Side-chain replacements in a nanobody designed against a bacterial polymerase nucleotidyl transferase domain-containing protein

The target is a bacterial polymerase nucleotidyl transferase domain-containing protein.

Target sequence: MDIEIYLKEAVRRIIEKFNPEKIILFGSYAYGQPTADSDMDLMVIMNTEEKPHKRAVPLRKALKGIGIPKDIIVKTPEEFDRFKNIVGTVIYPAAHKGKVLYERR

Starting nanobody (the binder), numbered sequentially rather than by an antibody scheme: QLQLVESGGGLVQAGGSLRLSCTASGFNLLMGWFRQGPGKEREFVASINTVFDTTYYADSVKGRFTISRDNAKNTLYLQMNSLKSEDTAVYYCAARPTLFGDPVTSPSDFSYWGKGTRVTVSS

All structures, and all verdicts on whether binding strengthens, weakens or holds, are computed rather than measured.

Variant 1. Phe27His ranks far worse than the starting design. Binder Phe27 lies against target Glu4, Leu7 and Leu101, whereas the histidine variant cannot be placed reliably on the target. A smaller, more polar ring is probably a poor partner for the two leucines. The starting design is retained.

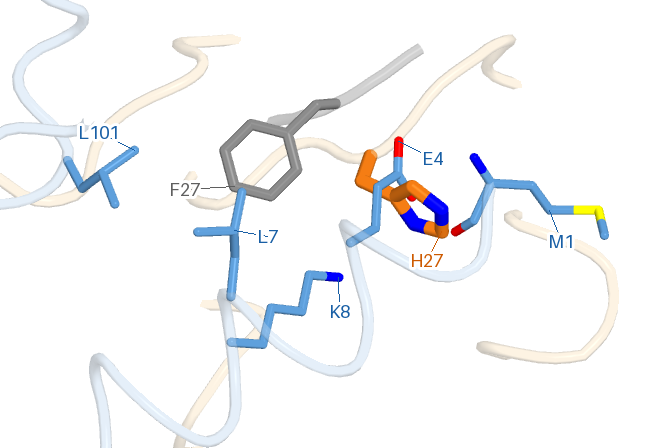
Phe27His overlaid on the earlier pose, with the old side chain gray, the new one orange, and target Met1, Glu4, Leu7, Lys8 and Leu101 blue. Each close-up shows one of several predicted models, with close polar atoms joined by dashes; a bond that most other predictions lack is treated as absent in the text.

Variant 2. With Leu29Met + Phe52Gly + Thr54Arg + Ser111Asp, predicted affinity falls sharply, and no dependable complex emerges. In the starting binder, Leu29 rests on target Lys8 and Leu101, and Phe52 covers target Arg12, Ile15 and Glu16, while the other two positions make no lasting contact. Stripping the ring from that helical surface is a plausible cause, although the four effects cannot be separated. None of the replacements is kept.

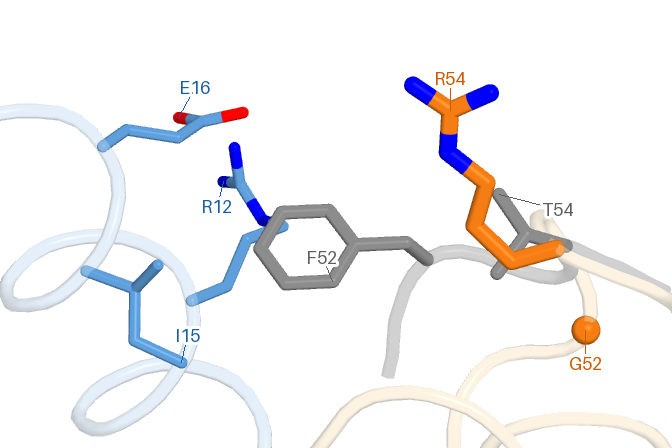
Phe52Gly and Thr54Arg overlaid on the earlier pose, with target Arg12, Ile15 and Glu16.

Variant 3. Pro97Ser + Phe100Tyr ranks better and becomes the best design so far. Binder Ser97, like the proline, only grazes target Val100 and Leu101, and binder Tyr100 lies against target Glu103 and Arg105 as the phenylalanine does. Binder Thr98 loses its packing against target Tyr102. These contacts do not explain the gain. A hydroxyl may suit the ring's charged neighbours, or removing proline may relax the loop.

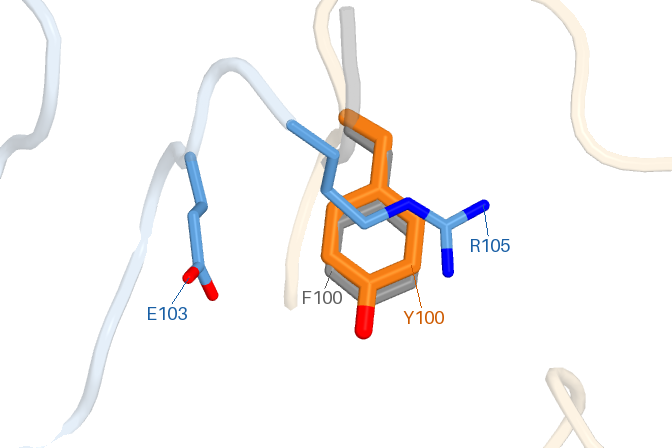
Phe100Tyr beside target Glu103 and Arg105.

Variant 4. Phe27Met + Leu29Lys is much less likely to bind, by the model, than the best design so far and is discarded. Binder Phe27 and Leu29 together cover target Glu4, Leu7, Lys8 and Leu101, with a hydrogen bond from the Phe27 backbone to that glutamate. The variant has no trustworthy placement. Losing the ring, bringing a positive charge next to target Lys8, or both could disrupt this patch.

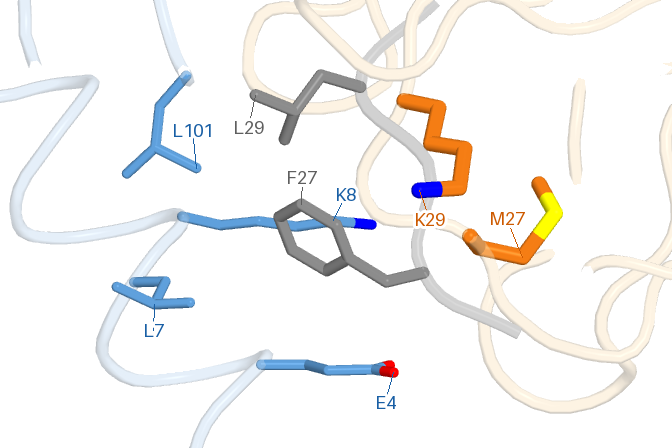
Phe27Met and Leu29Lys overlaid on the earlier pose, with target Glu4, Leu7, Lys8 and Leu101.

Variant 5. Phe52Tyr is expected to reduce affinity greatly. Both rings contact target Arg12, Ile15 and Glu16, so no lost partner accounts for the result. The added hydroxyl may be costly to accommodate against the isoleucine and the aliphatic stems of the charged residues. The binder keeps Phe52.

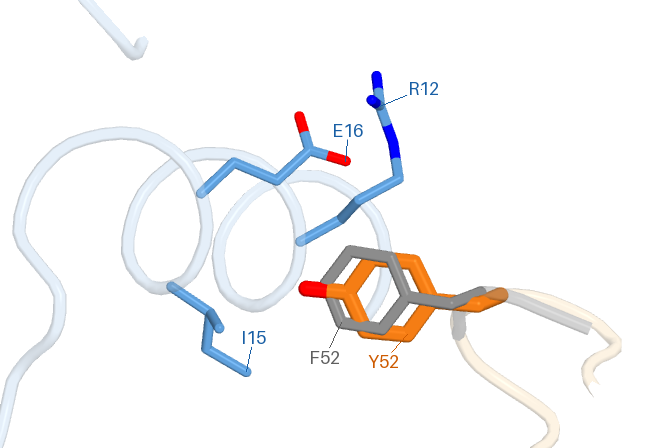
Phe52Tyr beside target Arg12, Ile15 and Glu16.

Variant 6. Asn28Asp + Phe52Val + Thr98Leu + Gly101Tyr ranks far worse and is dropped. Binder Asp28 gains a salt bridge and a backbone hydrogen bond to target Lys8, but sits near the like charge of target Glu4. Binder Val52 scarcely reaches the helix that phenylalanine covers. Binder Leu98 packs against target Val100, Leu101 and Tyr102 without threonine's hydrogen bond to the Val100 backbone. Binder Tyr101 meets target Arg104 but gives up glycine's backbone pairing with target Glu103, and the salt bridge from binder Asp102 to target Arg105 also disappears. The new contacts apparently cannot offset these losses.

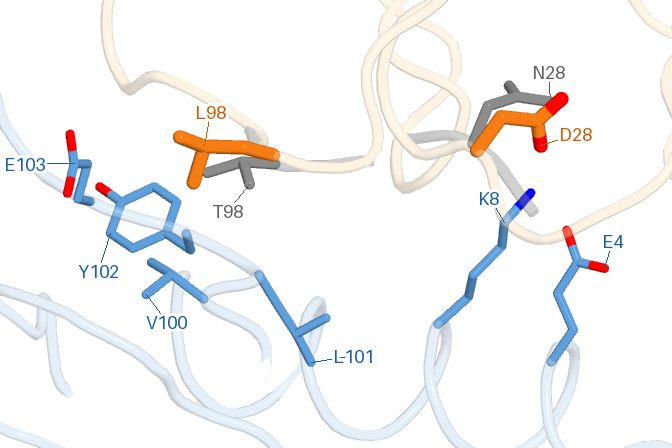
Thr98Leu and Asn28Asp with target Glu4, Lys8 and Val100 through Glu103.

Variant 7. For Phe52Tyr + Ser97Val, predicted affinity falls steeply. Binder Tyr52 touches target Arg12 and Glu16 but not Ile15. Binder Val97 remains as peripheral as the serine, and binder Thr98 regains contact with target Tyr102. Given variant 5, the tyrosine could account for the fall, leaving the effect of valine unknown. Neither replacement is kept.

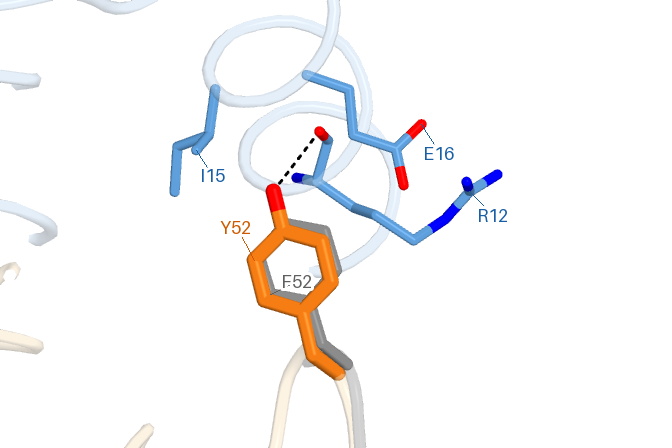
Phe52Tyr with target Arg12, Ile15 and Glu16.

Variant 8. Arg96Thr is expected to enhance affinity and joins the best design so far. Neither residue at binder position 96 touches the target consistently, so the contacts offer no explanation. An indirect effect on overall charge, or on the loop carrying binder residues 98 to 101, is possible.

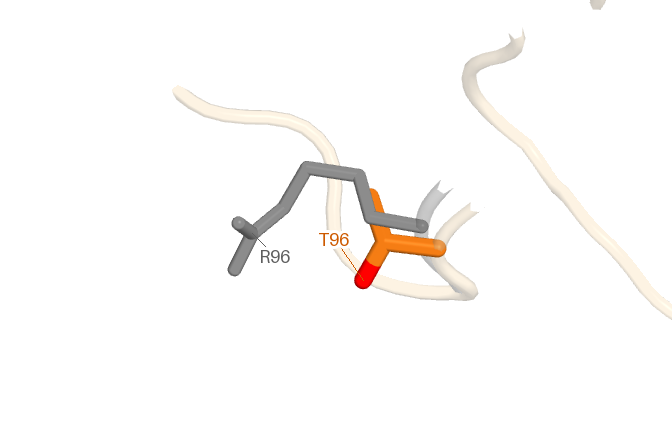
Arg96Thr, with no target residue close enough to be drawn.

Variant 9. Asn28Thr + Tyr100Arg + Gly101Ser + Asp102Arg ranks about the same and is not adopted. Binder Arg100 trades the ring's packing for a salt bridge with target Glu103. Binder Ser101 contacts target Arg104 and hydrogen-bonds to its backbone, in place of glycine's pairing with target Glu103. Binder positions 28 and 102 stay marginal. Elsewhere, binder Val51 gains contact with target Lys8, and binder Asp109 loses a salt bridge with target Arg105. Gains and losses may cancel.

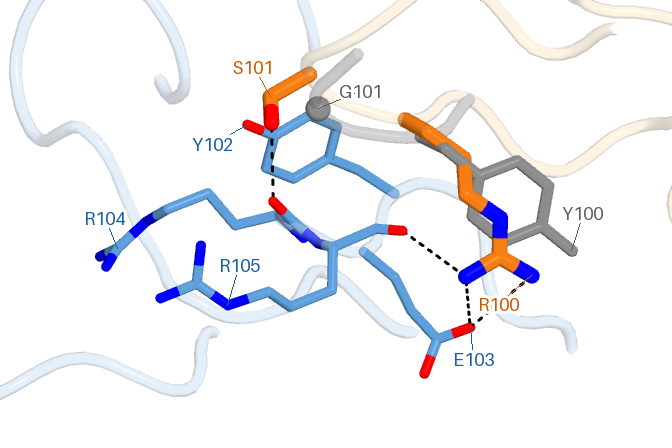
Tyr100Arg and Gly101Ser with target Tyr102, Glu103, Arg104 and Arg105.

Variant 10. Ser97Thr leaves predicted affinity essentially unchanged. Either side chain only brushes the target strand around Val100 and Leu101, so the extra methyl group probably has little to engage. A backbone hydrogen bond from binder Asn28 to target Lys8 appears without evident benefit. The binder keeps Ser97.

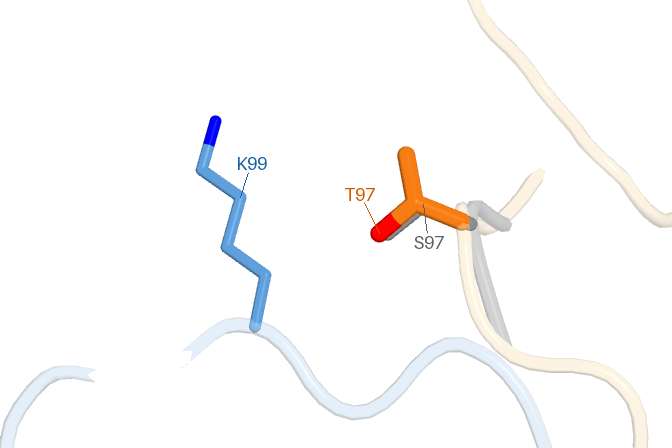
Ser97Thr near target Lys99.

Variant 11. Leu99Trp makes the design far less likely to bind, by the model. Binder Trp99 preserves leucine's backbone hydrogen bonds with target Leu101 and Glu103 and its contact with target Tyr102, and also reaches target Ile15. However, binder Gly101 loses its backbone bond with target Glu103. The bulky indole may displace the adjoining loop from the target strand, at a cost that extra packing does not repay. Leucine stays.

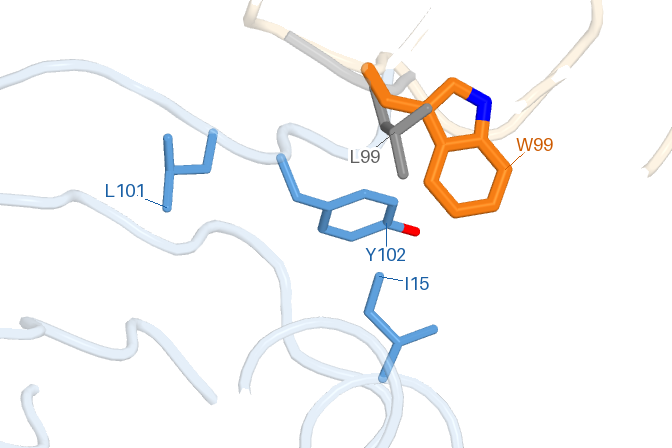
Leu99Trp with target Ile15, Leu101 and Tyr102.

Variant 12. Gly26Val + Asn28Asp + Leu99Lys + Tyr100Leu ranks much worse and is set aside, with no reliable bound arrangement. Binder positions 26 and 28 are peripheral beforehand, whereas Leu99 packs against target Tyr102 and binder Tyr100 against target Glu103 and Arg105. A new charge and a lost ring in this central segment are the likelier causes, though neither is tested alone.

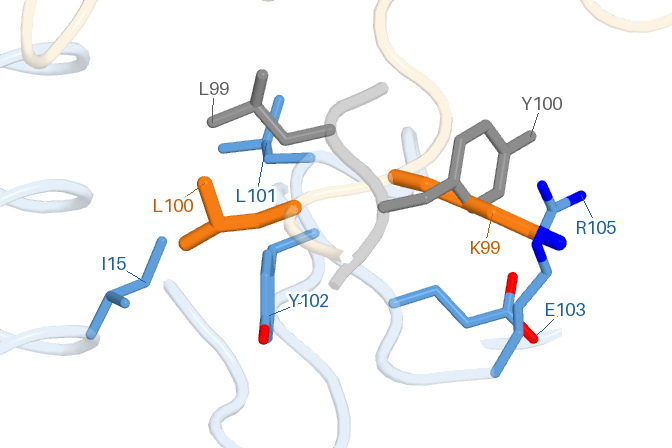
Tyr100Leu and Leu99Lys overlaid on the earlier pose, with target Ile15, Leu101, Tyr102, Glu103 and Arg105.

Variant 13. Phe27Tyr + Tyr100Glu is expected to reduce affinity markedly. Binder Tyr27 keeps the phenylalanine's packing partners and adds target Lys99, but lacks the backbone hydrogen bond to target Glu4. Binder Glu100 still meets target Arg105 while placing a negative charge near target Glu103. Repulsion there, or a hydroxyl near the target's leucines, could be responsible. Both replacements are rejected.

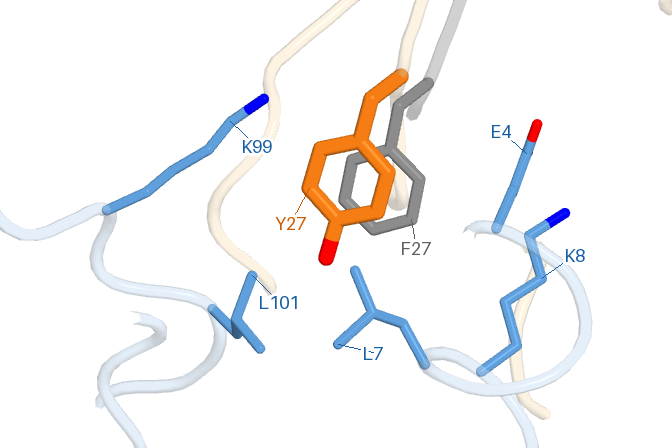
Phe27Tyr with target Glu4, Leu7, Lys8, Lys99 and Leu101.

Variant 14. Asp102Glu ranks level with the best design so far. Both acids make only glancing contact with target Arg105, so lengthening the side chain seems to achieve little by itself. Aspartate is retained.

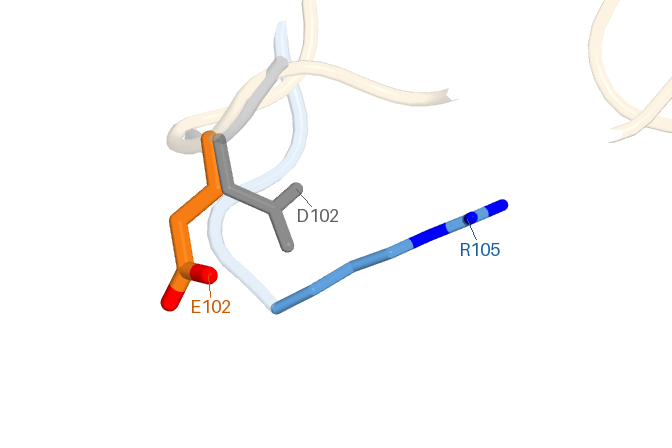
Asp102Glu near target Arg105.

Variant 15. With Thr105Leu, predicted affinity holds steady. Binder position 105 has no persistent target contact with either residue, which fits its indifference to a more hydrophobic side chain. The replacement is not carried forward.

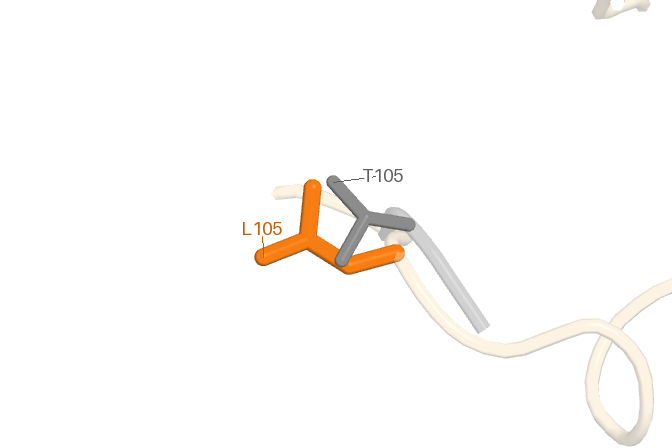
Thr105Leu, with no target residue close enough to be drawn.

Variant 16. Leu29Trp + Tyr100Asp ranks far worse and is discarded. Binder Trp29 extends beyond leucine's partners, target Lys8 and Leu101, to target Glu4, Leu7 and Val11, and hydrogen-bonds to the glutamate. Binder Phe27 loses its own bond to that residue and gains contact with target Lys99, which suggests crowding. Binder Asp100 forms a salt bridge with target Arg105 but no longer packs against target Glu103. Either replacement could be the cause.

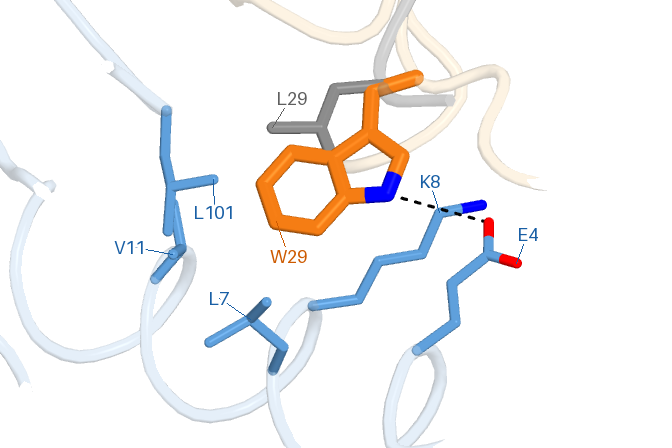
Leu29Trp with target Glu4, Leu7, Lys8, Val11 and Leu101.

Variant 17. With Thr50Leu + Gly101Ser + Asp102Glu + Val104Gln, predicted affinity rises, and all four enter the best design so far. Binder Ser101 keeps the backbone pairing with target Glu103, unlike in variant 9, while adding packing against target Tyr102 and Arg104 and a hydrogen bond to the backbone of target Arg105. That arginine also gains packing from binder Glu102 and a hydrogen bond from binder Tyr100, but loses its salt bridge with binder Asp109 and its faint contact with binder position 104. Binder Leu50 lacks threonine's hydrogen bond to target Lys8, and binder Phe27 loses contact with target Leu101. Closer engagement of the target's C-terminal residues plausibly outweighs the losses, but no single replacement can be credited.

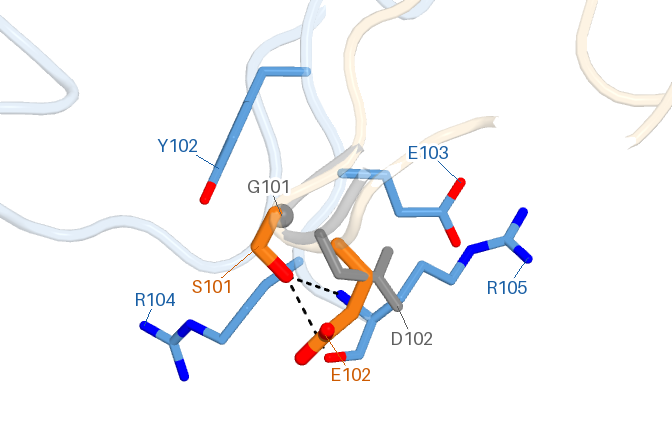
Gly101Ser and Asp102Glu with target Tyr102, Glu103, Arg104 and Arg105.

Variant 18. Phe27Arg + Asn28Asp + Leu50Pro + Ser101Gly is much less likely to bind, by the model, and yields no credible complex. Arginine puts a charge where binder Phe27 meets target Glu4 and Leu7, and glycine removes the serine side chain that engages the target's C-terminal residues. Binder positions 28 and 50 only skim target Lys8 beforehand, although proline could distort the backbone. The contributions are unresolved, and none of the replacements is kept.

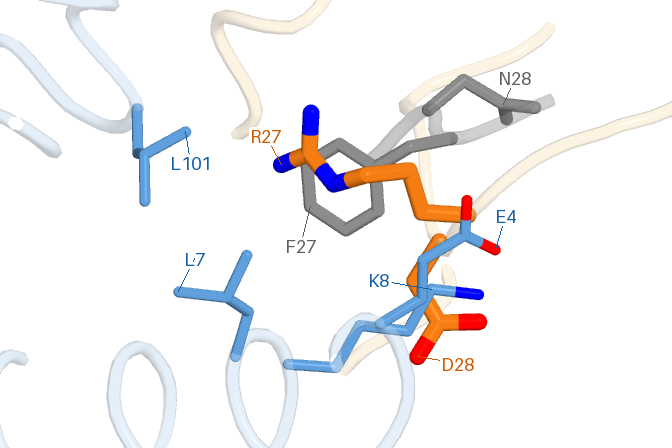
Phe27Arg and Asn28Asp overlaid on the earlier pose, with target Glu4, Leu7, Lys8 and Leu101.

The best design overall is variant 17, which carries Thr50Leu + Arg96Thr + Pro97Ser + Phe100Tyr + Gly101Ser + Asp102Glu + Val104Gln. It ranks far better than the starting design, and its interface is predicted with confidence.

Final sequence: QLQLVESGGGLVQAGGSLRLSCTASGFNLLMGWFRQGPGKEREFVASINLVFDTTYYADSVKGRFTISRDNAKNTLYLQMNSLKSEDTAVYYCAATSTLYSEPQTSPSDFSYWGKGTRVTVSS

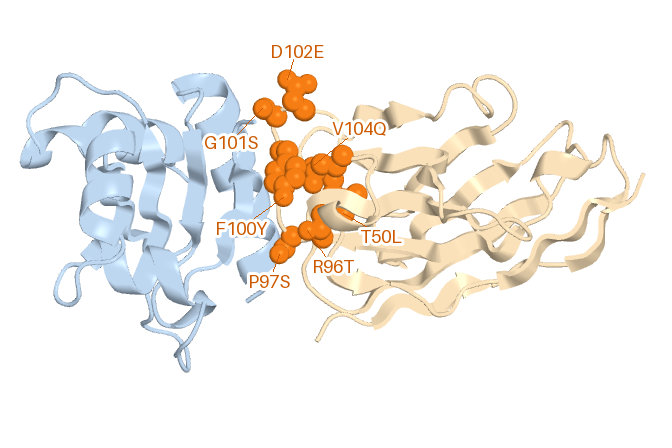
The final complex, with the target pale blue, the binder pale orange and the side chains that differ from the start as orange spheres.

The predictions favor a binder that lays hydrophobic side chains along the target's N-terminal helix: Phe27 against target Glu4 and Leu7, Leu29 against target Lys8 and the nearby strand residue Leu101, Val51 against target Arg12, and Phe52 across target Arg12, Ile15 and Glu16. They also favor close pairing with the target strand from Val100 to Glu103, through the hydroxyl of binder Thr98 and the backbones of binder Leu99 and Ser101. Beside the target's terminal arginines, the preferred binder combination has tyrosine at 100, a small polar serine at 101 and glutamate at 102, although none is shown to help alone. Away from the contacts, threonine is preferred to arginine at binder position 96.

The predictions disfavor even modestly more polar rings on the helix, namely histidine at binder position 27 and tyrosine at 52, as well as the bulk of tryptophan at 99. On the weaker evidence of combined replacements, they also disfavor positive charges at 27, 29 and 99, tryptophan at 29, small residues at 52 and acids at 100. Added contacts appear worthwhile only when the helix packing and the backbone pairing survive.